Researcher: The target is Protein S100-A15A: MPDTPVEDSLFQIIHCFHHYAAREGDVETLSLEELKALLLDSVPRFMDTLGRRQPYYITELFRAADKNKDNQICFDEFLYILGKLVKDYHLQFHRQLCAHYCVQHSLY

The starting minibinder is: SNGESPEEKKMRRRIIQMLKIALMLNDVKLDDDYEKAGSKEDMKKAVKNYEKRVDLQAPYVKKYKDKEFKEIYDNTKLFIKIQKKMLN

The predicted pose of the binder on its target:
């Protein structure tokens, strides 16, 4: 059977995590440096857009996701980081465009 | 859900999170096309592509009833509505 779009996306997320986690150290977790490499290689637009307004954004996400404070990110913690990043990007992007509309069409 | 074990609940939450991420990551090309649009007609085409994406998301928003997924979905619908007004 061919993969569904959901299954294909799930496999891509899993593959991306393990590809970067396998580089050094524990192959089941990401270090901060492996996470940075993953994000810069895979989602550079998100990083550029979000990093301009929050200079410690990725470090703070890593810290928030690293619940056991071992400086390593397991797969579920990685999903937390990606979920936060995607949400922040879409809300920031759409808020800026919507705010521009409201300024141009000010209702006085 | 009936009789879901703790492991099944964890897997369900993981799938919802991965689905949110997958759908939003697939929007990167749409955001790029929108930013690169050089004409009003290109922008209208880009907005139509956002509408198609939102239509694909709707069944998952209804099925999983996840608060964060609904927020993202609703914000995208508002964005589309505003853009269509700007392009009239």
């Amino acid at each position: 059977m061919p993969d569904t779009p959901v299954e294909d996306s799930l496999f891509q997320i899993i593959h991306c995590f393990h590809h970067y986690a396998a580089r050094e150290g524990d192959v089941e977790t990401l270090s901060l440096e492996e996470l940075k490499a993953l994000l810069l290689d895979s989602v550079p637009r998100f990083m550029d857009t979000l990093g301009r307004r929050q200079p410690y954004y990725i470090t703070e996400l890593f810290r928030a996701a690293d619940k056991n404070k071992d400086n390593q990110i397991c797969f579920d913690e990685f999903l937390y980081i990606l979920g936060k990043l995607v949400k922040d990007y879409h809300l920031q992007f759409h808020r800026q465009l919507c705010a521009h509309y409201c300024v141009q069409h000010s209702l006085y | 859900s009936n009789g879901e074990s703790p492991e099944e609940k964890k897997m369900r939450r993981r799938i919802i999170q991965m689905l949110k991420i997958a759908l939003m990551l697939n929007d990167v090309k749409l955001d790029d096309d929108y930013e690169k649009a050089g004409s009003k007609e290109d922008m209208k085409k880009a907005v139509k592509n956002y509408e198609k994406r939102v239509d694909l998301q709707a069944p998952y928003v209804k099925k999983y009833k996840d608060k964060e997924f609904k927020e993202i979905y609703d914000n995208t619908k508002l964005f589309i509505k505003i853009q269509k007004k700007m392009l009239n």

Modeller: All structures and effects here are computed predictions, with no binding measurements behind them.

Researcher: What do V28F in the binder's first helix and K67P in its third do?

Modeller: Together they are predicted to be neutral, so the starting design remains the current lead. F28 keeps valine's contact with target F46 and adds V86, Y89 and H90, to no evident benefit. Position 67 has no stable target contact either way.

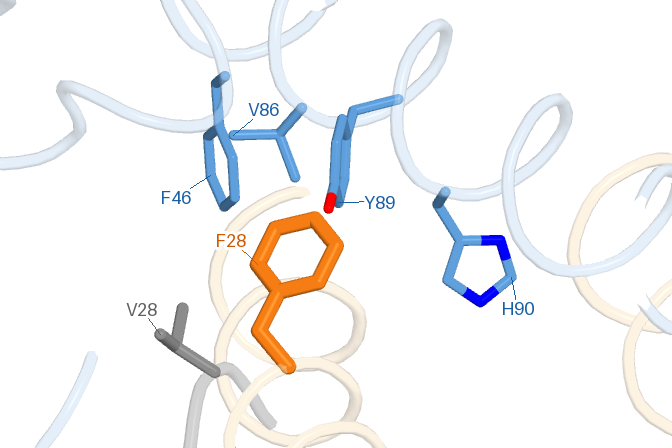
V28F is shown with target F46, V86, Y89 and H90, with the old side chain gray, the new one orange and target residues blue. Here and below, any dashes link polar atoms that lie close in one sampled model; the text counts only contacts that most of the models share.

Researcher: What about D27P, in the first helix?

Modeller: Predicted binding is much stronger, and this becomes the current lead. Aspartate rests against target H90, while proline meets both H90 and F93. The binder also shifts: its L19 reaches target L10, D31 forms a salt bridge with target R45, and Y50 hydrogen-bonds to target H94, although contacts with target F46 and a bridge to K87 disappear. Repositioning may matter as much as the proline ring.

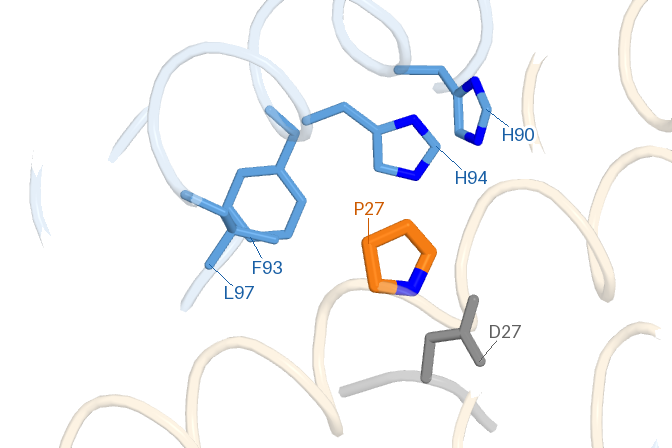
D27P is shown with target H90, F93, H94 and L97.

Researcher: And I21M, in the same helix?

Modeller: It is expected to reduce affinity sharply and is dropped. Isoleucine nestles among target I13, L79, L82, G83 and V86, whereas the methionine variant cannot be placed reliably. This hydrophobic pocket may prefer a compact, branched side chain.

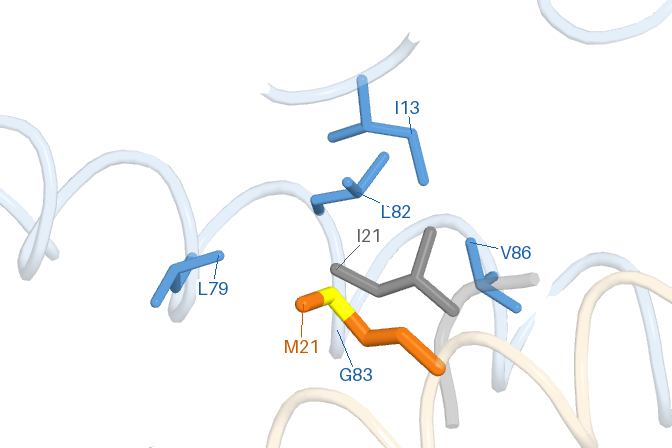
I21M is shown with target I13, L79, L82, G83 and V86.

Researcher: How do D32E in that helix and A37P in the following loop fare?

Modeller: They are predicted to be strongly deleterious and are discarded. Binder D32 only grazes target R45, A37 has no lasting contact, and the variant's placement is uncertain. The contacts do not explain the loss.

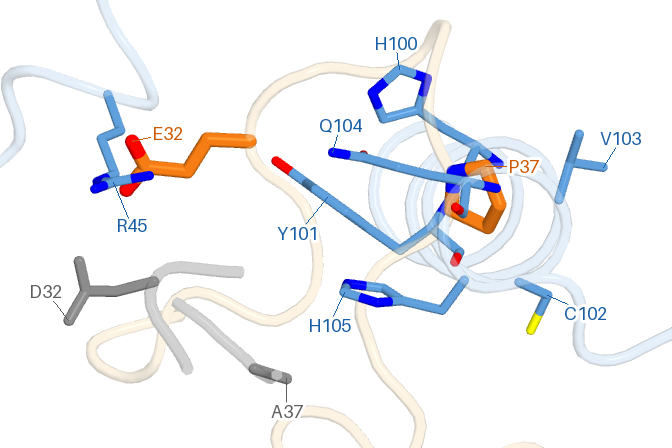
A37P and D32E are overlaid on the earlier pose, with target R45 and H100 through H105.

Researcher: What of R14S in the first helix with I72L in the third?

Modeller: Predicted binding is much weaker, so neither stays. Arginine lies against target F75, D76 and L79 and pairs with D76's charge; little serine offers only a hydrogen bond to D76. Position 72 loses its faint touch on target H90, and binder E68 its bridge to target K87. Losing arginine is a plausible cause, though not an isolated one.

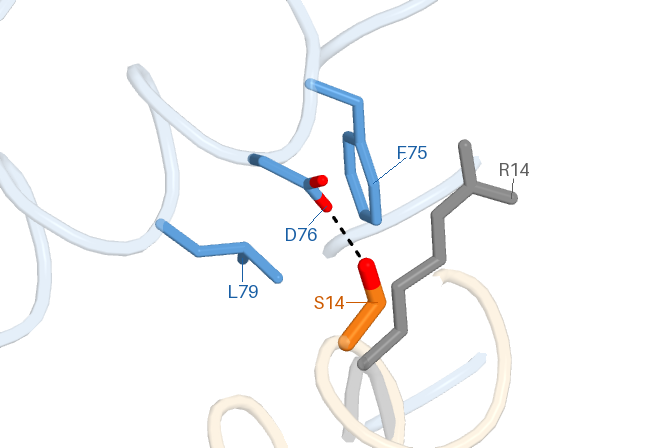
R14S is shown with target F75, D76 and L79.

Researcher: What does Y60R do in the second helix?

Modeller: This replacement is predicted to weaken binding greatly, so tyrosine stays. Its ring covers target V6, while arginine leaves no dependable binding arrangement. A charged side chain probably suits that nonpolar contact poorly.

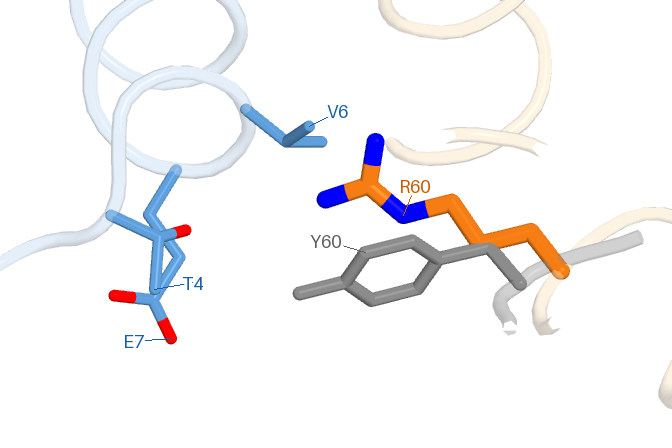
Y60R is overlaid on the earlier pose, with target T4, V6 and E7.

Researcher: And Y60I with E68I in the third helix?

Modeller: The pair is expected to reduce affinity severely and is rejected. It removes both the ring on target V6 and the charge paired with target K87, and no reliable placement emerges. Either loss could be responsible.

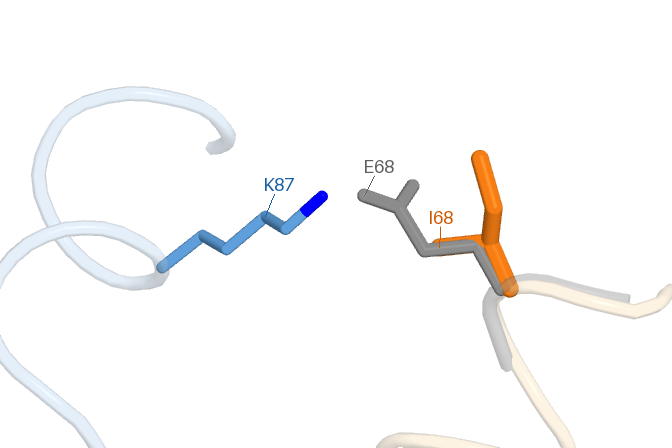
E68I is overlaid on the earlier pose, with target K87.

Researcher: What happens with Q57H, in the second helix?

Modeller: It is predicted to be beneficial and joins the current lead. Glutamine only brushes target V6, whereas histidine settles against it, perhaps because a flat ring offers more packing surface. Binder Y60 gains a hydrogen bond to target T4, and P27 gains packing and a backbone hydrogen bond with target Y89, while binder M86 leaves target C102.

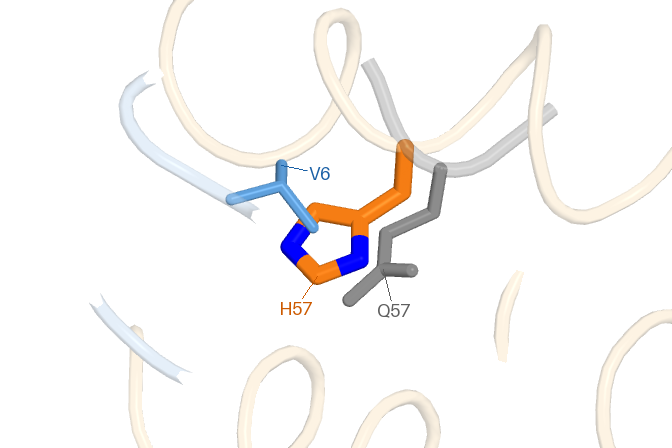
Q57H is shown with target V6.

Researcher: How about D31K, in the first helix?

Modeller: Predicted binding is weaker, so aspartate stays. It pairs with target R45 and touches F93, while lysine holds no stable contact, possibly repelled by R45. Binder P27 also loses target Y89, and binder I21 loses target V86.

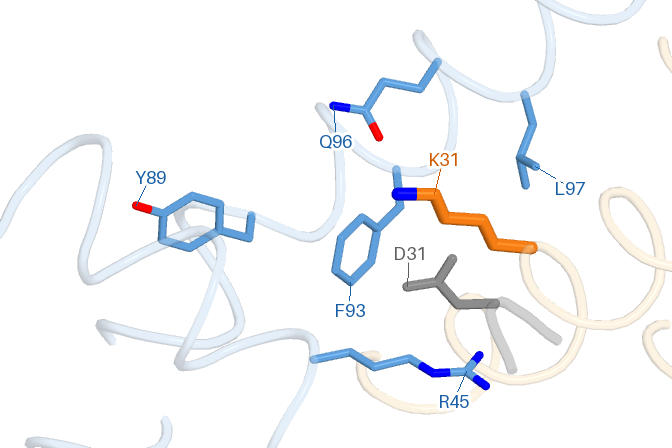
D31K is shown with target R45, Y89, F93, Q96 and L97.

Researcher: And D31N with L78M in the third helix?

Modeller: This round is predicted to be deleterious, and neither is kept. Asparagine retains target F93 but loses the R45 bridge, while position 78 goes from no stable contact to grazing target L107. Binder P27 again loses target Y89, and binder I82 loses target Y101. The two replacements' effects cannot be separated.

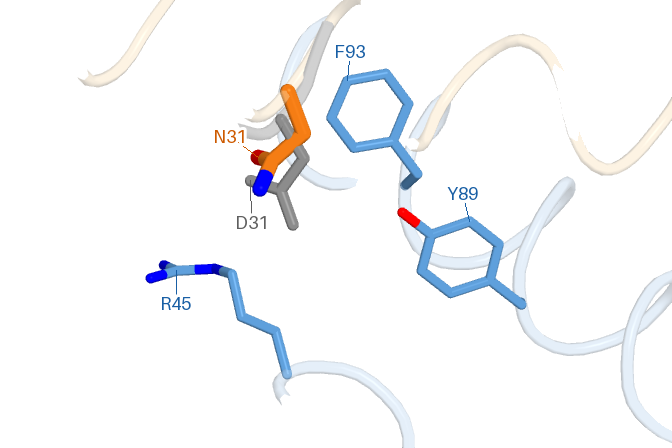
D31N is shown with target R45, Y89 and F93.

Researcher: What about I21Y with M86I, near the binder's C-terminus?

Modeller: They are predicted to weaken binding greatly and are set aside. Binder I21 fills the pocket around target L79 and L82, and binder M86 touches target Y101; the variant has no trustworthy pose. Tyrosine may be too bulky, consistent with I21M, but M86I could contribute.

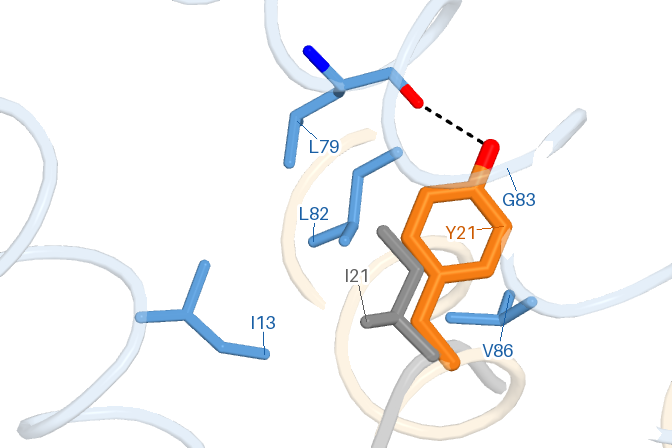
I21Y is shown with target I13, L79, L82, G83 and V86.

Researcher: What comes of P27D with L78E?

Modeller: The pair is expected to enhance affinity and becomes the current lead. The restored aspartate keeps proline's packing on target Y89, H90 and F93, trading the backbone bond to Y89 for hydrogen bonds to H90 and H94. Binder D31 and Q83 gain hydrogen bonds to target Y89 and the L97 backbone, respectively, while binder T76 loses one to target H90. Aspartate lacks these histidine bonds in the starting design, so its value may depend on the surrounding pose. Position 78 has no stable contact before or after, yet E78 may share the credit.

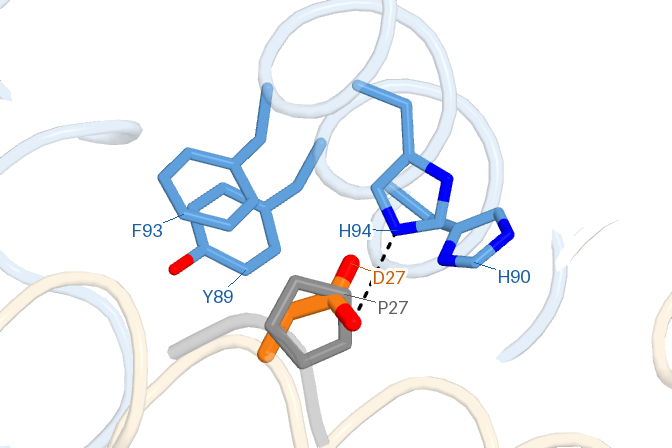
P27D is shown with target Y89, H90, F93 and H94.

Researcher: And D27H at that same position?

Modeller: Predicted binding is weaker, so D27 stays. Histidine preserves the packing on target Y89, H90 and F93 but loses the hydrogen bonds to H90 and H94, suggesting that they matter in this arrangement. Binder Y50 and T76 also lose target H94.

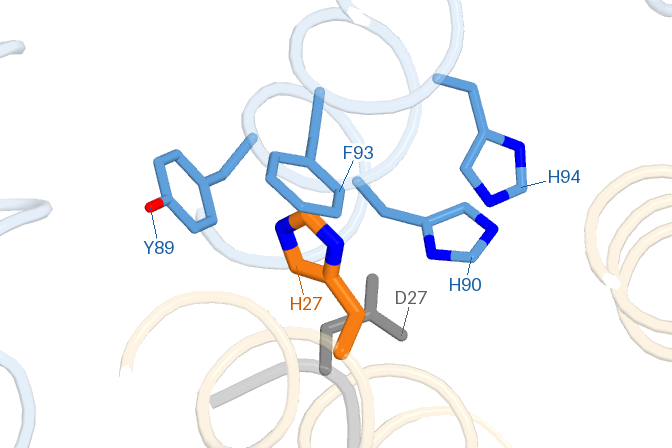
D27H is shown with target Y89, H90, F93 and H94.

Researcher: What does D31Q do?

Modeller: It is predicted to be neutral and is not adopted. Glutamine gives up target R45 but keeps the Y89 hydrogen bond and F93 packing. The bridge thus seems dispensable here. The lysine and asparagine variants, made on an earlier lead, both lose contacts with target Y89, which may be the more important partner.

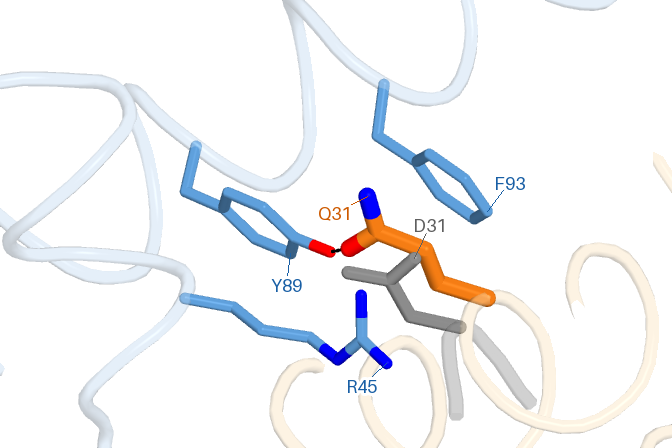
D31Q is shown with target R45, Y89 and F93.

Researcher: How does K10E fare, early in the first helix?

Modeller: Expected affinity is about the same, and lysine stays. A salt bridge to target D76 becomes a close pairing of negative charges, and binder K85 loses target Y101. The contacts do not explain this tolerance.

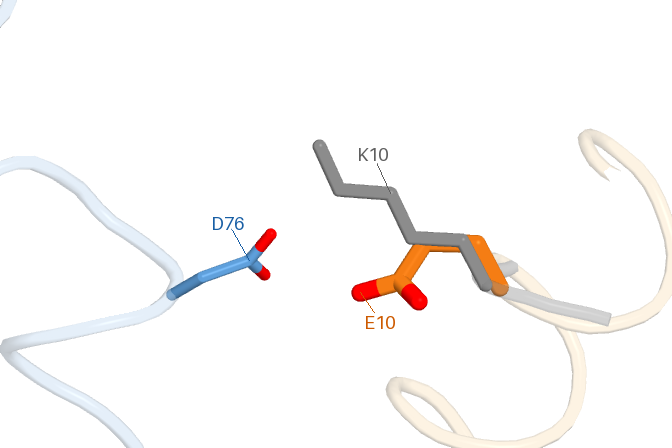
K10E is shown with target D76.

Researcher: What about F79Y, in the third helix?

Modeller: Predicted binding is essentially unchanged, so the current lead stands. Phenylalanine lies against target H94, L97 and C98; tyrosine meets H90, H94 and Y108, hydrogen-bonding to Y108. The gains and losses may cancel.

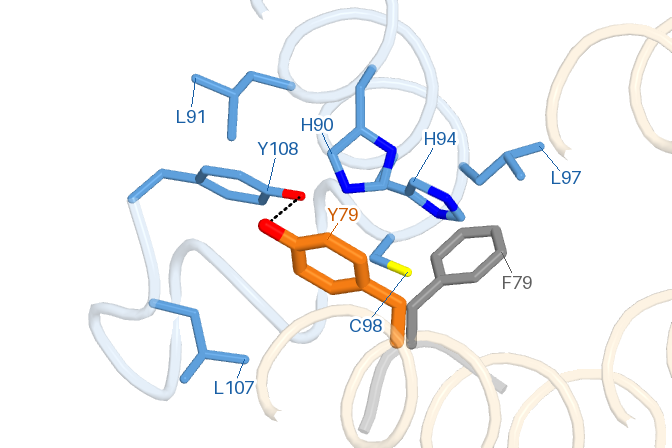
F79Y is shown with target H90, H94, L97, C98 and Y108.

Researcher: And E35D in the first helix with H57F?

Modeller: They are predicted to be neutral and are not carried forward. The shorter aspartate only grazes target R45, where glutamate forms a salt bridge. Phenylalanine keeps histidine's contact with target V6, suggesting that either ring can serve.

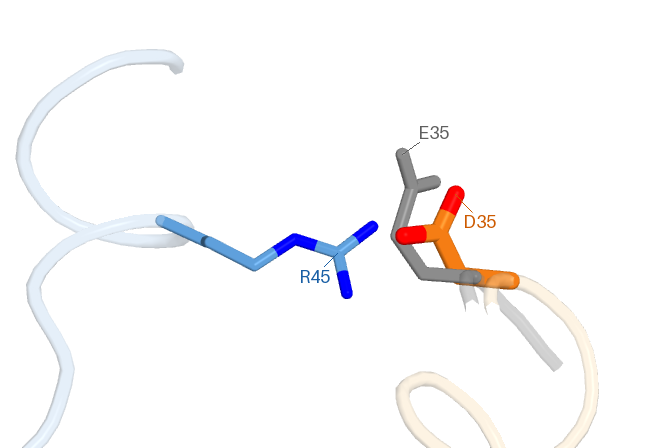
E35D is shown with target R45.

Researcher: Which design is best overall?

Modeller: The current lead, carrying Q57H and L78E with position 27 back at aspartate. Its predicted binding is much stronger than the starting design's, and its interface is modelled with confidence: SNGESPEEKKMRRRIIQMLKIALMLNDVKLDDDYEKAGSKEDMKKAVKNYEKRVDLHAPYVKKYKDKEFKEIYDNTKEFIKIQKKMLN

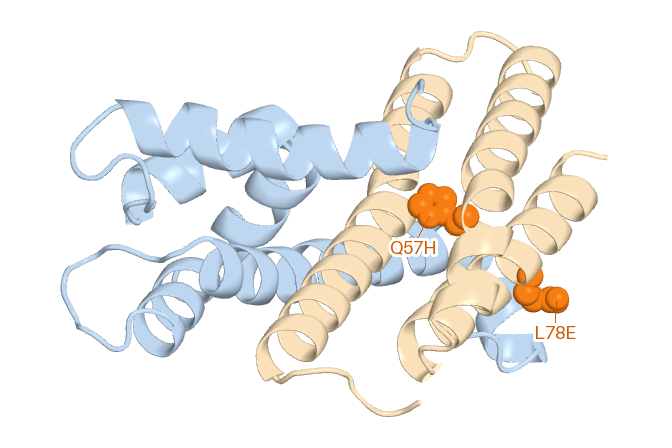
The final complex is shown with the target pale blue, the binder pale orange and side chains that differ from the start as orange spheres.

Researcher: What does this target want from a binder?

Modeller: The predictions favor a hydrophobic face on the first helix, with M18 and compact, branched I21 against the target's patch around L79. Binder D27 supplies hydrogen bonds to target H90 and H94, although proline is favored in the starting context. Binder position 31 takes aspartate or glutamine reaching target Y89. Rings at binder positions 57 and 60 suit target V6, and phenylalanine or tyrosine at 79 suits target H94.

Binder R14 and E68 appear worth keeping opposite target D76 and K87, though neither is changed alone, while the salt bridges from binder positions 10, 31 and 35 seem more negotiable. The predictions argue against longer or bulkier side chains at binder position 21, histidine at 27, lysine at 31 and giving up the ring at 60.